# Side-chain replacements in a minibinder against a Clostridium DUF3783 protein

The target is a DUF3783 domain-containing protein from Clostridium.

Target sequence: MNSKRLLLVYGLTKEEKDFLSISRIEYIDIKPDMASCKIADIINGKAHMGTVTKLPDEKVILMDGYNQNEIMNMVKLIRAGIGKTPILAAVTENSSKWSFNYLLNHLVEEREWYRNNSKK

Starting binder: MSEIEYYAEKYRKYLEEHYDYFREYAREILREQLSKLGPDEEDLEDAIQAMLLQKVDEMIENEVEAFRKKLEKELQ

Backbone model:
Amino acid sequence: MNSKRLLLVYGLTKEEKDFLSISRIEYIDIKPDMASCKIADIINGKAHMGTVTKLPDEKVILMDGYNQNEIMNMVKLIRAGIGKTPILAAVTENSSKWSFNYLLNHLVEEREWYRNNSKK
Amino acid sequence: MSEIEYYAEKYRKYLEEHYDYFREYAREILREQLSKLGPDEEDLEDAIQAMLLQKVDEMIENEVEAFRKKLEKELQ
Repeated sequence: MNSKRLLLVYGLTKEEKDFLSISRIEYIDIKPDMASCKIADIINGKAHMGTVTKLPDEKVILMDGYNQNEIMNMVKLIRAGIGKTPILAAVTENSSKWSFNYLLNHLVEEREWYRNNSKK
Repeated sequence: MSEIEYYAEKYRKYLEEHYDYFREYAREILREQLSKLGPDEEDLEDAIQAMLLQKVDEMIENEVEAFRKKLEKELQ
């Protein structure tokens, strides 16, 4: 049985989240007090509210349960409806064991690496 | 065997600590795979970024499995 397709979003505006709702896309809104929660626990509704940790000021959309074609289509949809500012990433079995804080910092570092190295 | 699994997990940790070595190869593989779907270059780059962790995890798992099989053969 396939797991349900789900987005996990962080840092989106109300308008950006409304776009997802209007498009009938299932999502969970990650809050700053979930920073230490494992991604898998957030997906399964087992998130434990912790201390608010300082997180990068970034927009993130995580895709859980999407295959390659579905990810490509979601990239197109997000770009058309929300724009290019969110960092997009698939949730993997391995990354689902990471805390949101750890995952978000990794994604920001990867984007900064490409900004600094792909143009040089 | 617990000895084989010990060394396999030690190798996995080493590979995970060297994510940067996998990055360029993972991006090349993803570009080849995803370009067949016919996306715009911007969409292609976004999709590569979105799948990068998944591809690196896949590459690491393949390396660990190959290493495990090599150890099993050598201990026979």

All structures here, and all verdicts on whether a change strengthens, weakens or maintains binding, come from computation rather than measurement.

## The binder's second helix and the loop before it

The first trial makes D43->L and D46->Y, and predicted affinity increases. Both binder aspartates had formed salt bridges with target R79. Now L43 lies against target V75, K76 and R79, while Y46 meets target V75, K84 and L88 and hydrogen-bonds to the backbone of P86. Covering this partly nonpolar patch probably helps, and binder D40 takes up the pairing with R79. Both replacements enter the working design.

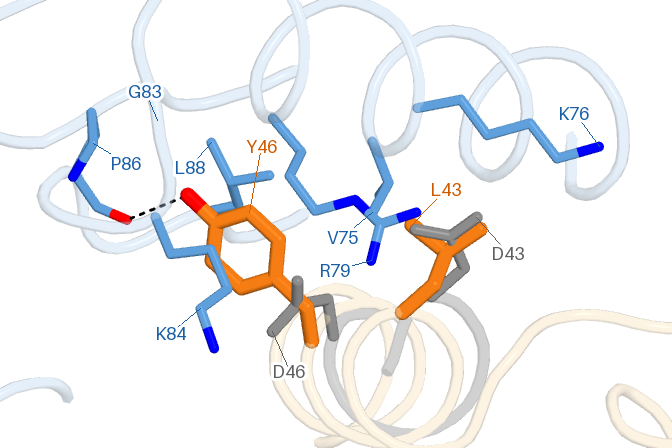
D43->L and D46->Y beside target V75, R79 and L88, with old side chains gray, new ones orange and target residues blue. The close-ups each come from a single predicted structure, whose polar contacts are dashed; a bond that most other predictions lack is treated as absent in the text.

With D40->A and E45->Y, predicted affinity decreases sharply. The loop loses the charge that paired with target R79, and a bulky ring replaces the glutamate resting on target Y114. The variant cannot be placed reliably, so either could be responsible.

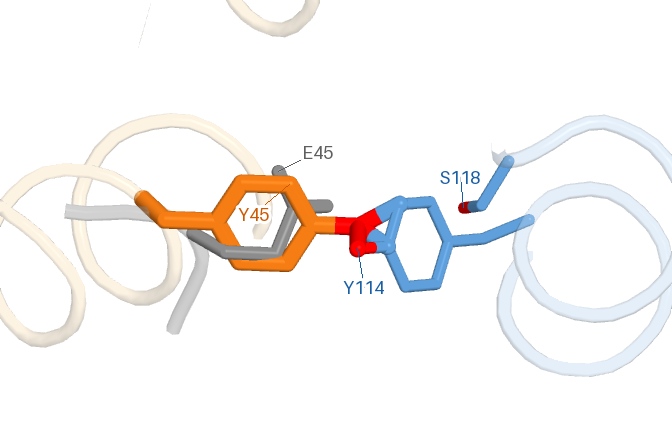
E45->Y near target Y114 and S118.

Q49->Y with D57->R also brings a large decrease in predicted affinity. Binder Q49 only grazed target L88 and Y114, whereas D57 hydrogen-bonded to target T92. A long cation may be a poor substitute for that short acceptor, but there is no dependable model to check.

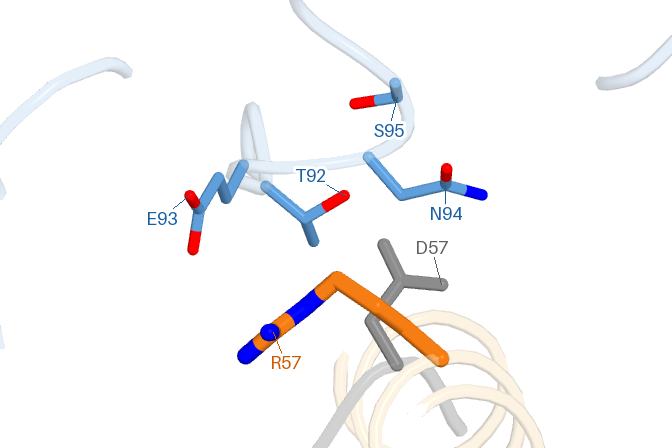
D57->R beside target T92, E93 and N94.

The next trial pairs L43->Q with Q49->W, and predicted affinity decreases. Binder Q43 touches target M72 in place of V75, K76 and R79, while W49 reaches target R111 and Y114. Losing leucine's nonpolar cover may outweigh anything the ring adds, though the effects are not separated.

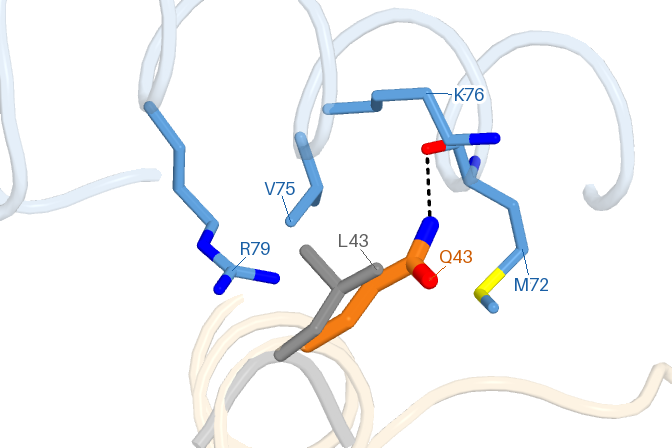
L43->Q among target M72, V75, K76 and R79.

Predicted affinity decreases when E45->R accompanies Q54->V. Binder position 45 still meets target Y114, and position 54 still meets target A90 and T92. These unchanged partners leave the result unexplained, although binder L43 does lose touch with target V75.

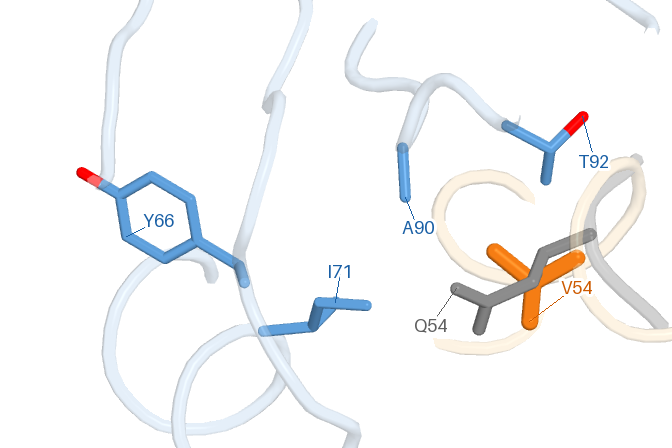
Q54->V next to target A90 and T92.

## Both binder helices and the target's strands

R23->K and L52->F, one on each binder helix, decrease predicted affinity. Lysine stays against target W113 but lacks arginine's salt bridge to E110. Phenylalanine keeps leucine's contact with target E110 and adds W113, which suggests that extra packing here does not repay the lost charge pair.

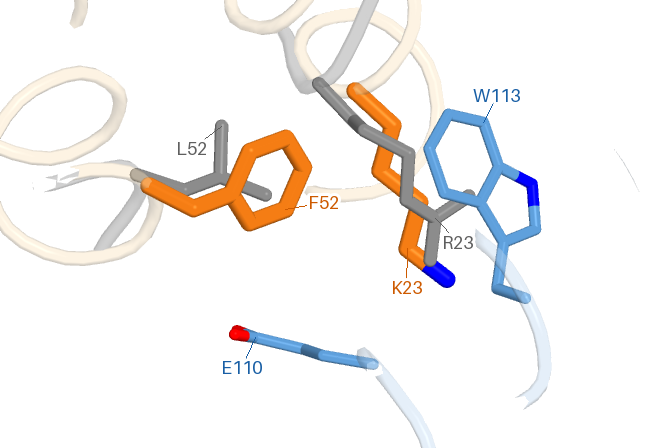
R23->K and L52->F facing target E110 and W113.

After E16->S and A50->W, predicted affinity decreases steeply, and no trustworthy complex emerges. Binder E16 had hydrogen-bonded to target N94. Binder A50 sat against target L88 and made a backbone-to-backbone hydrogen bond with A90, an approach probably too close to accommodate tryptophan.

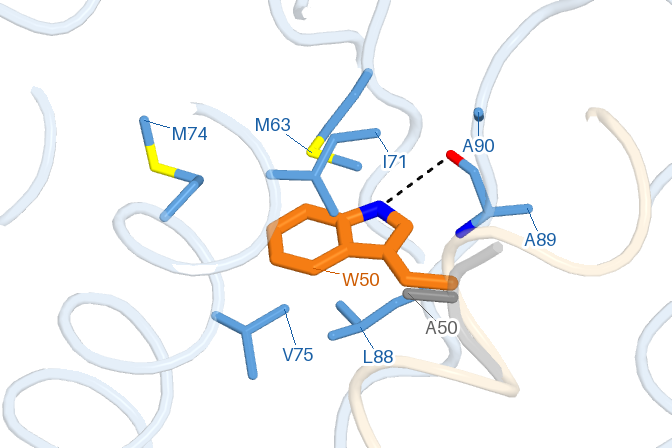
A50->W near target I71, L88 and A90.

Combining Y46->E with Q54->K increases predicted affinity. Binder E46 trades tyrosine's packing and hydrogen bond for salt bridges with target R79 and K84, while K54 keeps glutamine's neighbours, target A90 and T92. Glutamate, longer than the original aspartate, may reach the basic patch more comfortably, but its share of the gain is unknown. The working design takes both replacements.

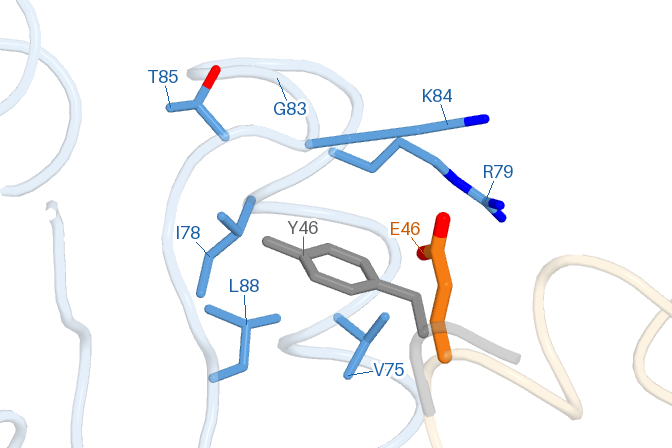
Y46->E beside target V75, R79 and K84.

Q49->W returns, now with K54->L, and predicted affinity increases. Where glutamine touched only target Y114, the indole spreads across E110, W113 and Y114. Binder L54 offers target A90 and T92 an uncharged surface that is plausibly easier to bury than lysine. The binder also shifts, bringing its Y19 from target H106 to N94 and W98. Both replacements are kept. Unlike the earlier tryptophan variant, this one retains L43, though positions 46 and 54 differ too.

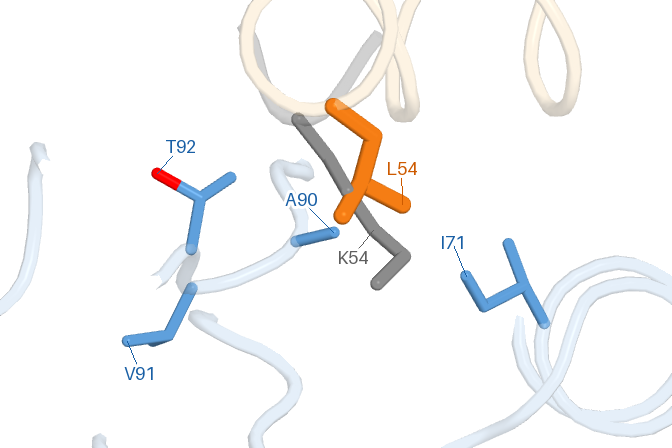
K54->L against target A90 and T92.

## Around target N94 and the helix bearing Y114

Y19->D with D57->S greatly decreases predicted affinity and leaves the binder's placement uncertain. Binder Y19 had rested on target N94 and W98, while D57 hydrogen-bonded to target T92 and N94 and to the backbone of E93 and N94. Serine probably cannot sustain that network, nor aspartate replace an aromatic face.

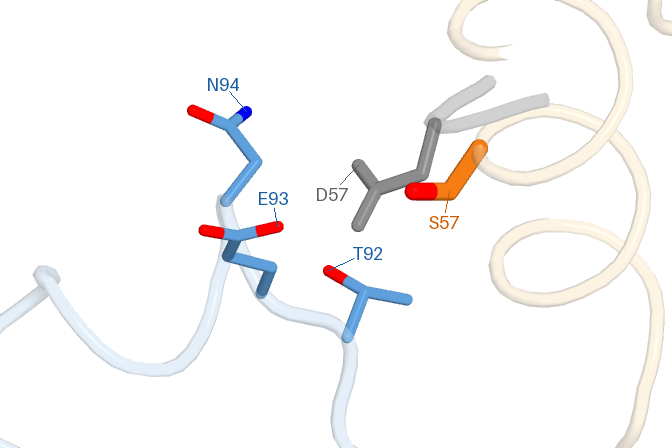
D57->S at target T92, E93 and N94.

A trial of R31->F and E45->S gives a decrease in predicted affinity. Binder R31 had stretched along target W113, Y114, N117 and S118, hydrogen-bonding to the backbone of N117. In the shifted complex, phenylalanine finds no lasting partner, and serine merely brushes target Y114, to which glutamate had hydrogen-bonded. This edge seems to suit the reach and polarity of the original pair.

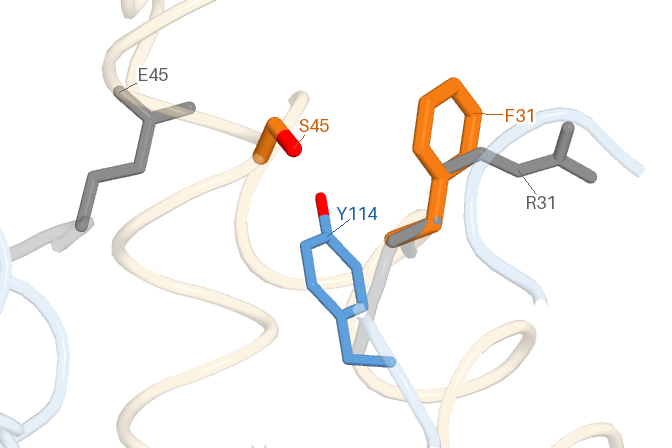
R31->F and E45->S near target Y114, with the old binder laid onto the new pose.

Predicted affinity decreases markedly with D40->S and W49->Q. Binder position 40 has no persistent target contact before or after, while Q49 keeps target Y114 but gives up E110 and W113. Loss of the broad ring is therefore the likelier cause, although an indirect effect of the loop replacement remains possible.

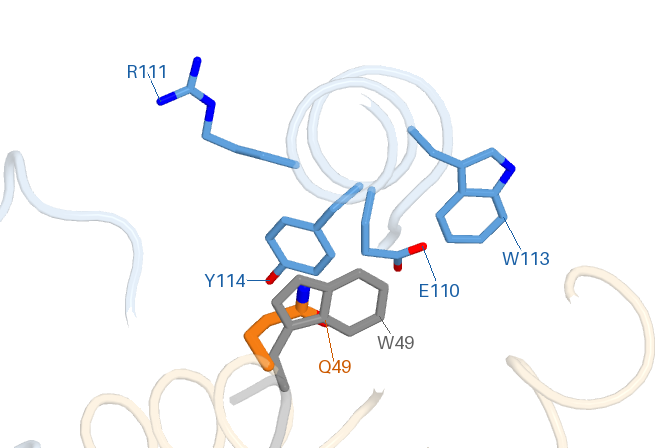
W49->Q beside target E110, W113 and Y114.

## The target's R79 and E110 patches

L43->D together with L52->M produces a large decrease in predicted affinity. Methionine touches target E110 just as leucine did. Binder D43 keeps target K76 but loses R79, and binder L53 parts from target W98. Despite the nearby positive charges, position 43 may be more useful for covering the hydrocarbon stems of those basic side chains.

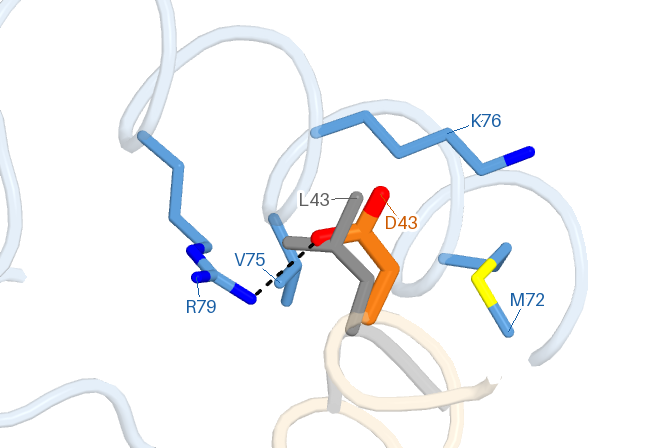
L43->D among target V75, K76 and R79.

With R27->V in the first helix and L37->M in the loop, predicted affinity decreases. Valine stays on target W113 and adds Y114, but forfeits arginine's salt bridge to E110. Methionine reaches target N69 and M72, where leucine had no regular partner. Added packing again seems not to offset a lost charge pair, though a shift of the binder complicates that reading.

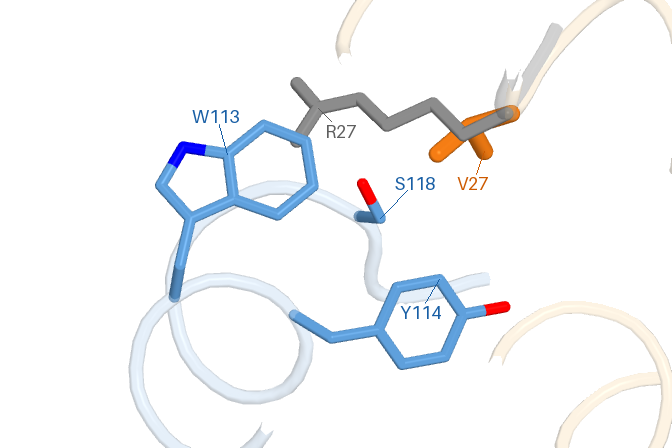
R27->V near target W113 and Y114, with the old binder superposed on the new pose.

When R27->V is combined with L43->D, predicted affinity decreases sharply. The binder shifts and its position 27 again loses the bridge to target E110, while D43 this time does pair with target R79. Every trial that replaces L43 with a polar residue fares worse, which suggests a preference for nonpolar packing there, although none changes that position alone.

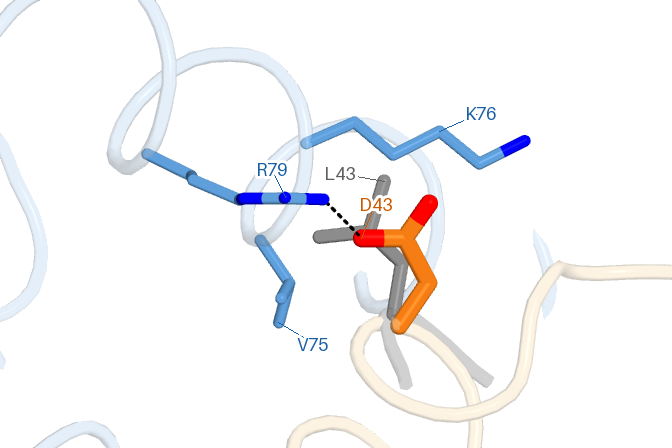
L43->D beside target K76 and R79.

E45->A and E46->H lead to a steep decrease in predicted affinity. They remove the binder carboxylates that hydrogen-bonded to target Y114 and paired with target R79, respectively. Alanine and a mostly neutral histidine are unlikely to fill those roles, but the model is too uncertain to show new contacts.

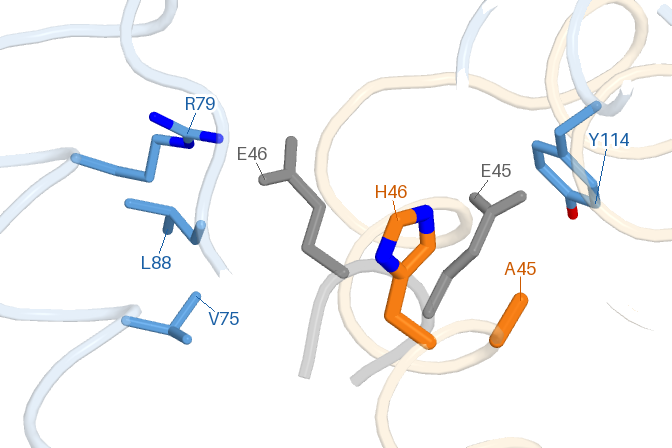
E45->A and E46->H near target R79 and Y114, with the variant laid onto the earlier design's pose.

## The whole interface

The best design overall is the working design reached with Q49->W and K54->L. Relative to the start it carries D43->L, D46->E, Q49->W and Q54->L. Its predicted affinity is much higher, and its interface is modelled with confidence.

Final binder: MSEIEYYAEKYRKYLEEHYDYFREYAREILREQLSKLGPDEELLEEAIWAMLLLKVDEMIENEVEAFRKKLEKELQ

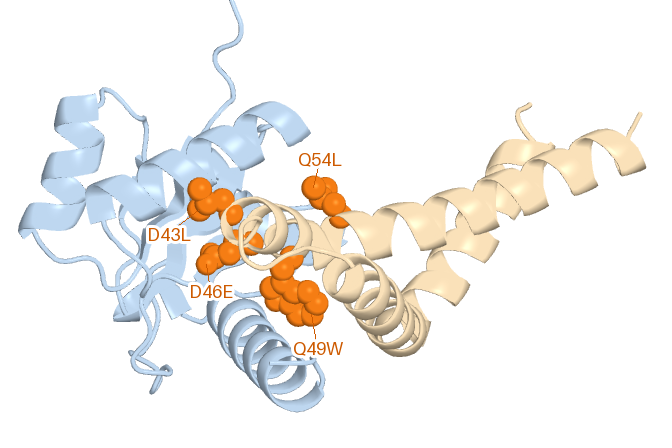
The final complex, with the target pale blue, the binder pale orange and side chains that differ from the start as orange spheres.

The predictions favor a second binder helix that combines nonpolar packing with well-placed acids. That means leucine at 43 against target K76 and R79, tryptophan at 49 across target E110, W113 and Y114, leucine at 54 on target A90 and T92, and a small residue at 50 beside the target's strand. The acids are binder E45 for target Y114, E46 for target R79, and D57 for the target's T92 to N94 stretch.

On the first binder helix, the predictions favor an aromatic residue at 19, arginines at 23 and 27 for target E110, and arginine at 31 for the backbone of target N117. They disfavor a polar residue at 43, bulk at 50, removal of those acids, and trading salt bridges to target E110 for extra packing. Because the replacements come in pairs, each single-position preference remains an inference.